Designing a minibinder for a bacterial nucleotidyl transferase domain protein

The target is a bacterial polymerase nucleotidyl transferase domain-containing protein, or possibly one domain of it: MQIWPDFDSNGDLPVGIYRATLIEVLEHFGTGTMQRRLVAQRLERIYTLAFSTGQVLRFAIFGSFVTAKPNPGDVDIFMIMEDTFNADQVQGEAAIIFDHLAVQNVEGASVFWIRRLAALGGEHEALEYWQTKRDKTRRGIVEVISNDSE

The starting design is a helical minibinder of 94 residues: NIEEFLKLLEEELNKALKFVEKIEKAIEEGKSIDTEKIIDYLEKEEKLWHKFAWKLWLEFVPYSNNNAEKAVKLLFMIDELMVRQRRILIKLEQ

Computed backbone of the complex, before any changes:
């Protein structure tokens, strides 16, 4: 069970990668305002579709959804995929998840992904990048893990 | 200046993708190739594109504008290039 630190004075998680199950994420960040409940539904759908491919290695959530902001506008996601992953061969609704422009239009989400072979500095370094805010300061992010990997 | 950098980077990326395609075709067709020279070239290319990928992640993607959208496109192209380069390296290294 994830124990969440207090948000800092800016409303951000302290710098770090916080590992939690999807249920723990939804319970902590997907409640409160109606907007958070709506964005949480979009997160759950994106997660389900992405994992239906069977090829997601790492799934991270960054940006305002994983802050204290009452009404985040969207959810921001970064994934590391298996080396065999081919976005052109994804069928059905899941195909939208891996098309950055399409998922933005359909779900209001920013979804980024690379394959593990493209993470030359390693998976951890690739995840750490997403801690960087626009003003170059840093904040914590959340990695979604399965119940089996706790 | 930023827009010109991204345009030049895209041009270089397209050249690299075309070269990788030529290597892939030569291997598929059983043509004679200088394996040691190609390995050396591709290992240098991996380091180069890794540096460019980090530059895009750190300097362009955090900004919500047309340059960020272009940078994201280039990052997906770099992913494609680096995966194909690594697959060639694996095939050529016993």
């Amino acid at each position: 069970m994830q124990i969440w630190p207090d948000f800092d004075s800016n409303g951000d998680l302290p710098v770090g990668i916080y590992r939690a199950t999807l249920i723990e994420v939804l319970e902590h960040f997907g409640t409160g305002t109606m907007q958070r409940r709506l964005v949480a539904q979009r997160l759950e759908r994106i997660y389900t579709l992405a994992f239906s491919t069977g090829q997601v290695l790492r799934f991270a959530i960054f940006g305002s959804f994983v802050t204290a902001k009452p009404n985040p506008g969207d959810v921001d996601i970064f994934m590391i995929m298996e080396d065999t992953f081919n976005a052109d061969q994804v069928q059905g609704e899941a195909a939208i998840i891996f098309d950055h422009l399409a998922v933005q239009n359909v779900e209001g989400a920013s979804v980024f992904w690379i394959r593990r072979l493209a993470a030359l500095g390693g998976e951890h370094e690739a995840l750490e990048y997403w801690q960087t805010k626009r003003d170059k300061t840093r904040r914590g992010i959340v990695e979604v893990i399965s119940n089996d990997s706790e | 200046n930023i827009e010109e950098f991204l345009k030049l980077l895209e041009e270089e990326l397209n050249k690299a993708l075309k070269f990788v395609e030529k290597i892939e075709k030569a291997i598929e067709e059983g043509k004679s190739i200088d394996t040691e020279k190609i390995i050396d070239y591709l290992e240098k290319e991996e380091k180069l594109w890794h540096k460019f990928a980090w530059k895009l992640w750190l300097e362009f993607v955090p900004y919500s504008n047309n340059n960020a959208e272009k940078a994201v496109k280039l990052l997906f192209m770099i992913d494609e290039l680096m995966v194909r380069q690594r697959r060639i390296l694996i095939k050529l290294e016993q």

The binder meets the site with its second and third helices. Helix 2 lies against target residues including Phe112, Leu120, Tyr129, Trp130 and Arg134, while helix 3 reaches target Asp83, His100, Trp113, Arg115, Leu117 and Ala118. Every structure and outcome here is a computer prediction, with nothing measured in a laboratory. Each mutant is made from, and compared with, the best design so far, called the incumbent. Replacements are always in the binder.

Mutant 1. On helix 3, Phe76 rests on target Trp113 and Glu80 forms a salt bridge with target Arg115. What follows from Phe76 to Asp with Glu80 to Asp? Prediction: the modelled interface improves, and this becomes the incumbent. Asp76 only grazes Trp113, Asp80 keeps the salt bridge, and binder Val61 now meets target His100. Extra negative charge may suit the surroundings of Arg115, though neither replacement is tested alone.

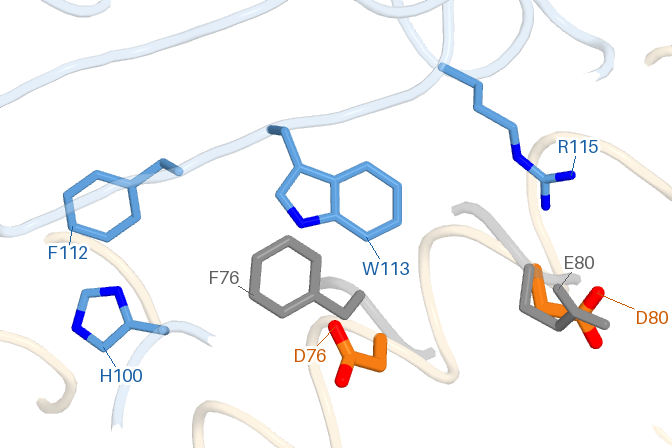
Phe76 to Asp and Glu80 to Asp, old side chains gray and new ones orange, with target His100, Phe112, Trp113 and Arg115 in blue. Only one of the repeated predictions is pictured each time, with dashes for its possible hydrogen bonds; the text counts only contacts that most of the models share.

Mutant 2. Glu46 on helix 2 touches target Leu120, and Glu69 on helix 3 touches target Leu101. How do Glu46 to Leu and Glu69 to Asp fare? Prediction: a large loss, with no reliable placement of the binder. Pairing leucines looks reasonable, but the shorter Asp69 may fail to reach Leu101.

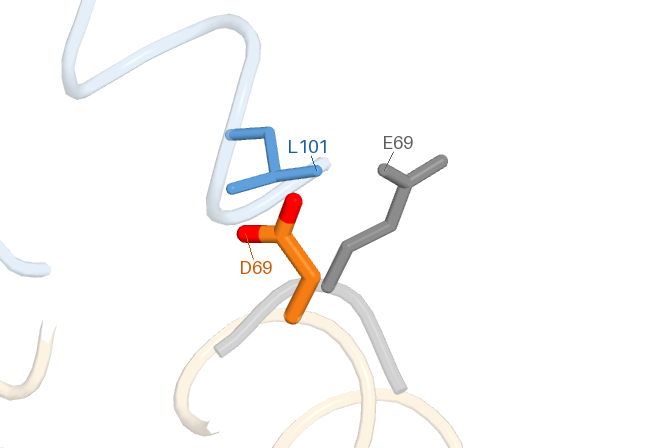
Glu69 to Asp beside target Leu101.

Mutant 3. The same glutamates face their target leucines, while Ile90 on helix 3 brushes target Leu117. What about Glu46 to His, Glu69 to Asp and Ile90 to Tyr? Prediction: the modelled interface deteriorates sharply, and the binder's position is uncertain. As in the previous mutant, both glutamates change, so either could be the sensitive one.

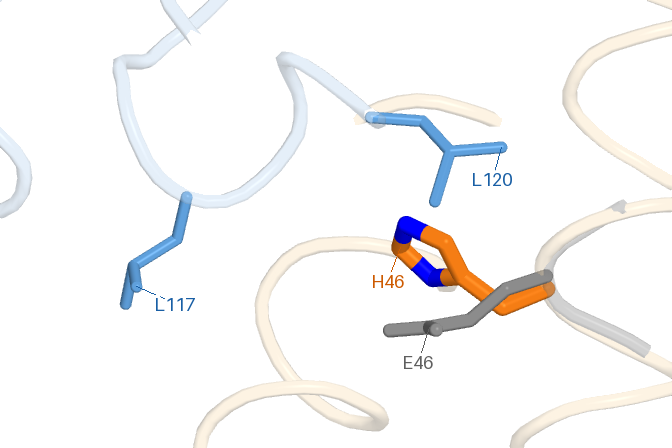
Glu46 to His near target Leu117 and Leu120.

Mutant 4. Along helix 3, Val72 contacts target His100, and Asp79 holds target Arg115 by a salt bridge and a hydrogen bond to its backbone. Binder Arg87, close to that like-charged arginine, bonds to the backbone of target Asp83 and touches target Leu117. What do Val72 to Ile, Asp79 to Met and Arg87 to Ser do? Prediction: a large loss. No dependable arrangement emerges, perhaps because polar anchors are removed without adequate packing in return.

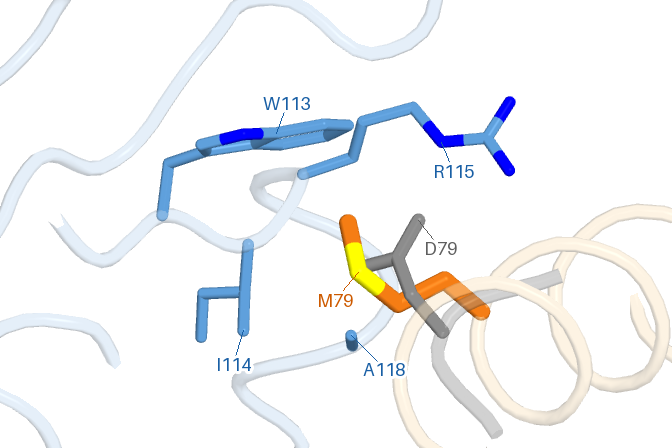
Asp79 to Met with target Trp113, Ile114, Arg115 and Ala118.

Mutant 5. Pro62 and Tyr63 on helix 2 both lean on Arg134 in a target loop. How does the design respond to Pro62 to Tyr and Tyr63 to Phe? Prediction: the modelled interface deteriorates greatly, leaving no trustworthy contacts. Proline restricts the backbone, so removing it may alter the local shape, although the lost tyrosine hydroxyl could also matter.

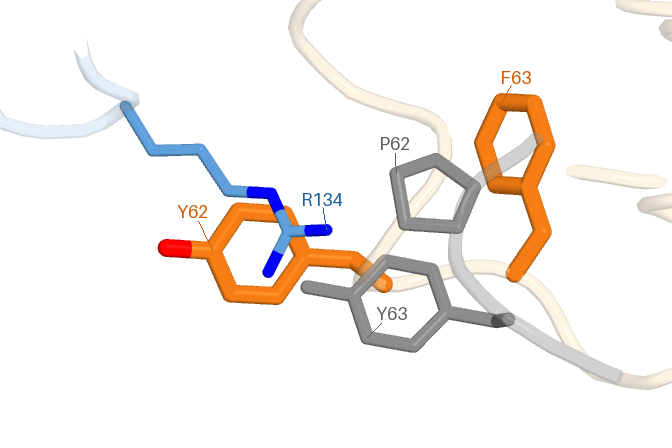
Pro62 to Tyr and Tyr63 to Phe beside target Arg134.

Mutant 6. Asp79 pairs with target Arg115, Val83 sits against target Arg115 and Leu117, and Ile90 skims that leucine. What comes of Asp79 to Trp, Val83 to Phe and Ile90 to Tyr? Prediction: a gain, and all three pass into the incumbent. Trp79 lies against target Phe112, Ile114 and Trp130, Phe83 adds target Asp83 to the valine's partners, and Tyr90 has no lasting contact. Elsewhere, binder Trp57 reaches target Phe62, binder Leu58 meets target Thr132, and binder Arg86 bonds to the backbone of target Leu117, while binder Val61 and Met82 lose packing. Covering hydrophobic surface probably outweighs the lost salt bridge, but the credit cannot be divided.

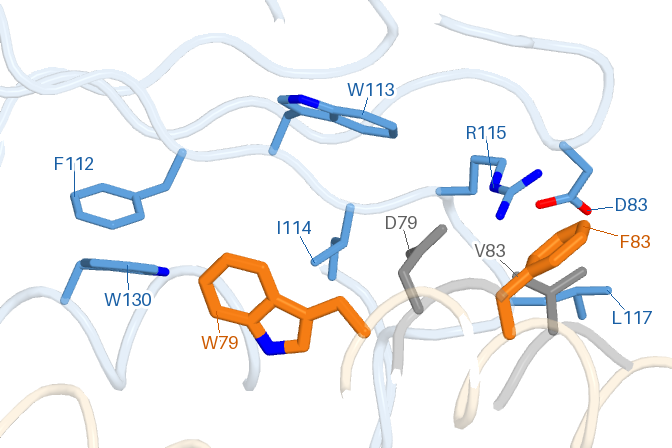
Asp79 to Trp and Val83 to Phe among target Asp83, Phe112, Ile114, Arg115, Leu117 and Trp130.

Mutant 7. Val72 touches target His100, and Phe83 spans target Asp83, Arg115 and Leu117. Where do Val72 to Ile and Phe83 to Met lead? Prediction: a large loss, without a settled complex. Flexible methionine may substitute poorly for a flat ring, or Ile72, also present in mutant 4, may crowd His100.

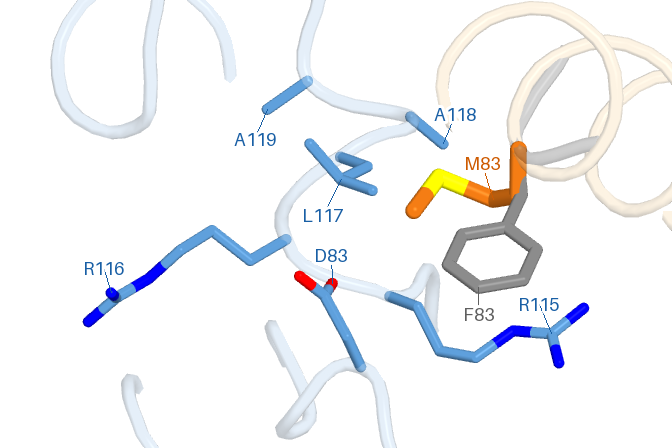
Phe83 to Met near target Asp83, Arg115 and Leu117.

Mutant 8. His50 on helix 2 contacts target Leu120 and Tyr129. Phe83 and Arg86 on helix 3 both press on target Leu117, the arginine also bonding to its backbone. What is the effect of His50 to Gln, Phe83 to Ala and Arg86 to Lys? Prediction: the modelled interface deteriorates severely, and the binder cannot be placed with confidence. Alanine probably leaves a gap, and lysine keeps arginine's charge without its hydrogen-bonding geometry.

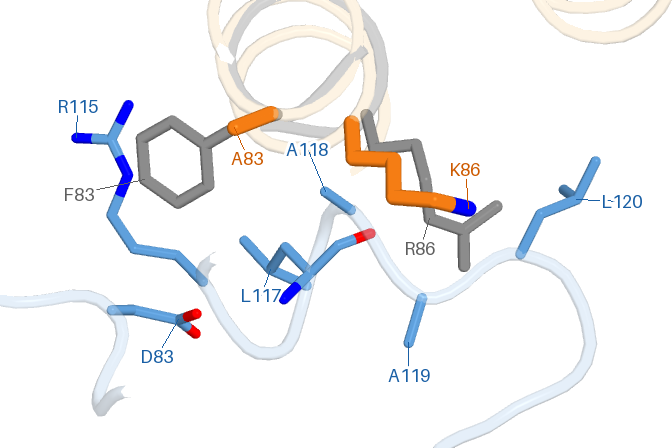
Phe83 to Ala and Arg86 to Lys with target Asp83, Arg115, Leu117 and Leu120.

Mutant 9. On helix 3, Lys73 just reaches target Leu101, Asp76 has no regular partner, and Arg86 holds target Leu117. What happens with Lys73 to Leu, Asp76 to Ala and Arg86 to Phe? Prediction: the loss is large. The binder sits differently, and none of the new side chains keeps hold of the target. Losing Arg86 is a plausible cause, since it was the most engaged of the three.

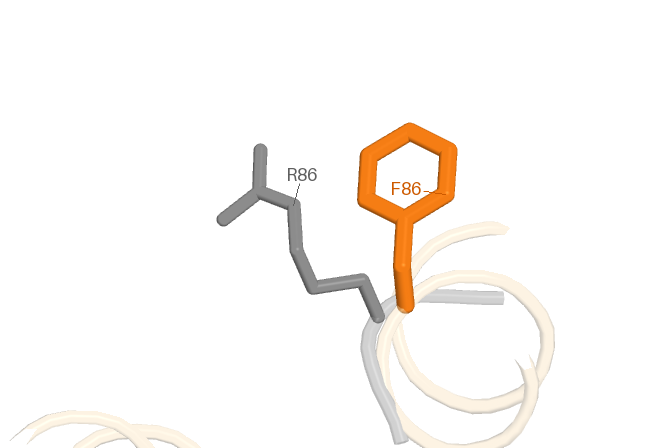
A close view of Arg86 to Phe.

Mutant 10. Trp57 on helix 2 nestles against target Phe62, Phe112 and Trp130, with Arg86 still on target Leu117. How do Trp57 to Ile and Arg86 to Val compare? Prediction: a large loss, with the docking unresolved. Both new residues are shorter and branch near the backbone, which may cost reach and helix stability.

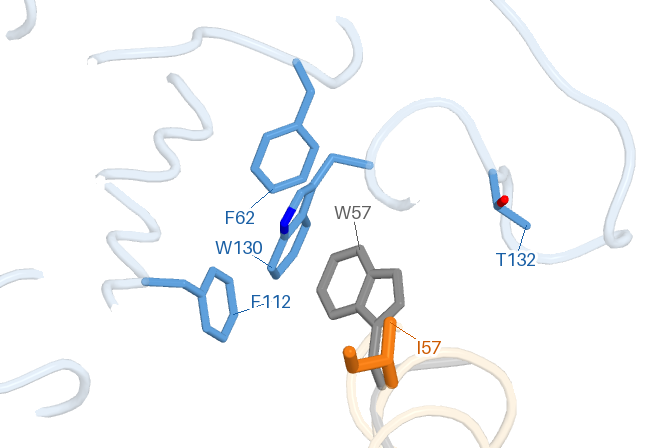
Trp57 to Ile with target Phe62, Phe112, Trp130 and Thr132.

Mutant 11. Again Lys73 grazes target Leu101, Asp76 lacks a steady contact, and Arg86 bonds to target Leu117. What of Lys73 to Phe, Asp76 to Glu and Arg86 to His? Prediction: the modelled interface deteriorates steeply, and no clear orientation results. Histidine may be too short to reach the target backbone, though its companions could contribute.

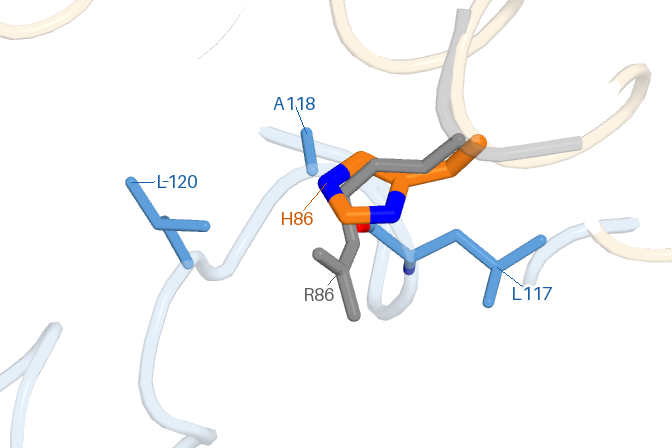
Arg86 to His near target Leu117, Ala118 and Leu120.

Mutant 12. Trp79 covers target Phe112, Ile114 and Trp130, while Asp80 and Phe83 both engage target Arg115. What if Trp79 to Asp, Asp80 to Glu and Phe83 to Val restore the starting residues? Prediction: a large loss. The resulting contacts are unreliable, but since binder Tyr90 remains, it seems insufficient to explain the gain in mutant 6, which points toward the aromatic pair.

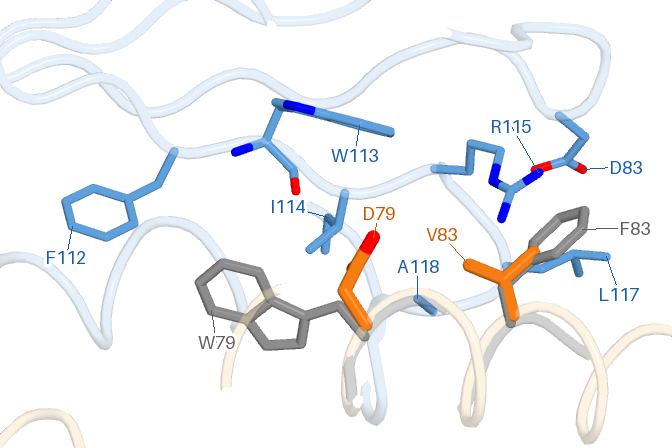
Trp79 to Asp and Phe83 to Val among target Asp83, Phe112, Ile114, Arg115 and Leu117.

Mutant 13. Trp57 contacts the rings of target Phe62, Phe112 and Trp130. What does Trp57 to Arg do alone? Prediction: the modelled interface improves, and Arg57 joins the incumbent. It retains only Trp130, while binder Val61 regains target Phe112. Arginine can lie along an aromatic face in a cation–pi interaction and may leave room for Val61. The isoleucine in mutant 10 offers neither that length nor that charge.

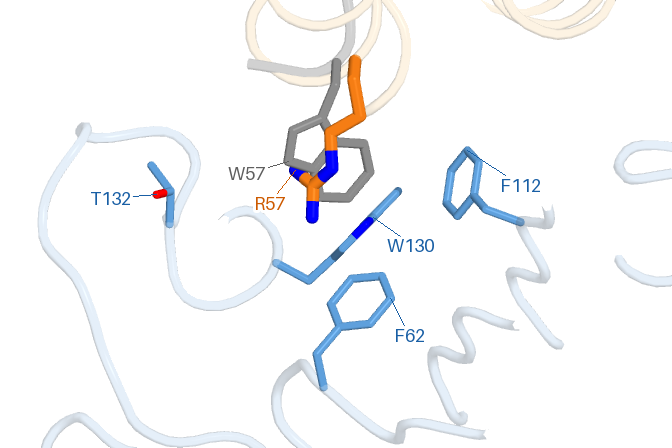
Trp57 to Arg with target Phe62, Phe112, Trp130 and Thr132.

Mutant 14. On helix 2, Leu58 meets target loop residues Thr132 and Lys136, whereas Phe60 makes no consistent target contact. How do Leu58 to Trp and Phe60 to Leu turn out? Prediction: a large loss, with the binder's placement in doubt. Tryptophan may be too bulky for the loop, or Phe60 may support the binder's own fold.

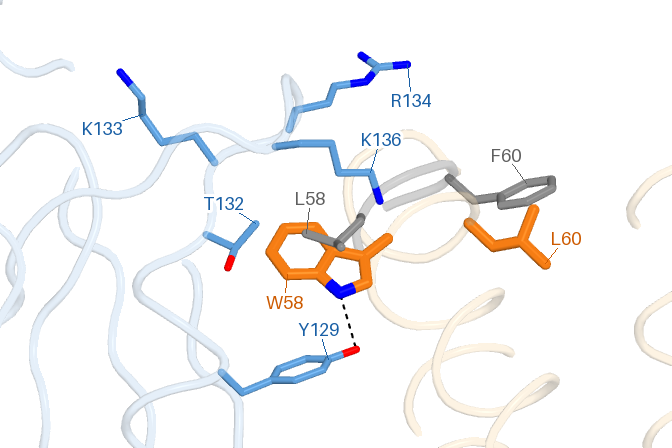
Leu58 to Trp and Phe60 to Leu with target Tyr129, Thr132, Lys133, Arg134 and Lys136.

Mutant 15. Trp54 on helix 2 rests on target Tyr129 and Trp130, and Phe83 on target Asp83, Arg115 and Leu117. What results from Trp54 to Ile with Phe83 to Ala? Prediction: the modelled interface deteriorates heavily, and no convincing complex forms. Removing a ring from each helix likely strips away too much packing.

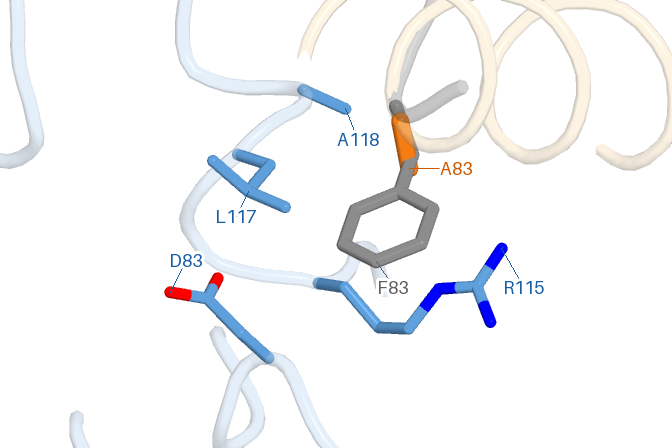
Phe83 to Ala beside target Asp83, Arg115, Leu117 and Ala118.

Mutant 16. Glu69 touches target Leu101, and Met82, farther along helix 3, lightly contacts target Ala118 and Leu120. What do Glu69 to Lys and Met82 to Ile bring? Prediction: a large loss, with no firm placement. These modest contacts do not explain its size, though charge reversal or poorer helix packing might.

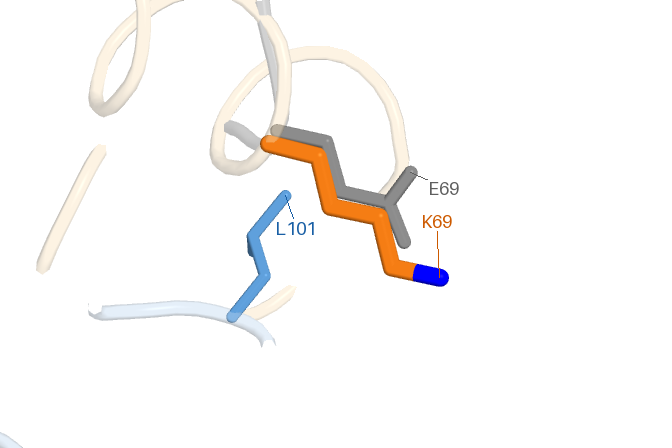
Glu69 to Lys beside target Leu101.

The best design overall is mutant 13, a large predicted gain over the start: NIEEFLKLLEEELNKALKFVEKIEKAIEEGKSIDTEKIIDYLEKEEKLWHKFAWKLRLEFVPYSNNNAEKAVKLLDMIWDLMFRQRRILYKLEQ

It carries Trp57 to Arg, Phe76 to Asp, Asp79 to Trp, Glu80 to Asp, Val83 to Phe and Ile90 to Tyr, and its interface is modelled with confidence.

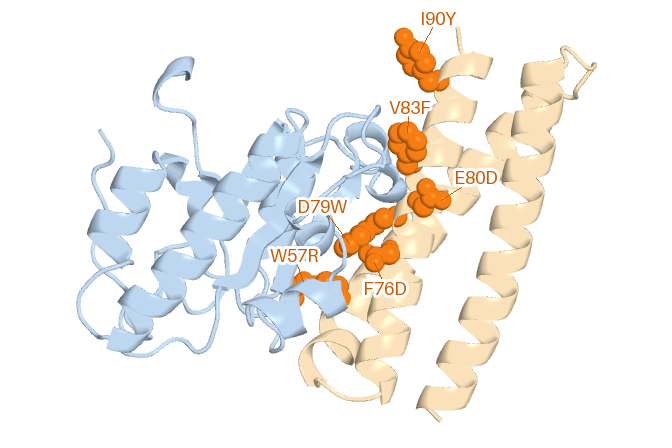
The final complex, target pale blue and binder pale orange, with side chains that differ from the start as orange spheres.

On binder helix 3, the predictions favor large aromatics against the target's strand and its neighbours: Trp79 on target Phe112, Ile114 and Trp130, and Phe83 on target Asp83, Arg115 and Leu117. Beside them, an acid at position 80 pairs with target Arg115, and Arg86 lies on target Leu117. On helix 2, they favor arginine over tryptophan at position 57, facing target Trp130, the only replacement tested alone. Binder His50 and Trp54 supply rings against target Tyr129, while binder Leu58 and Pro62 fit the nearby target loop. Binder positions 76 and 90 contribute little direct contact.

The predictions argue against shrinking the binder's aromatics at 54, 79 and 83, or replacing its Arg86, Glu46, Glu69 or Val72. Every mutant that does so shows a large predicted loss, although each carries other replacements that may share the blame.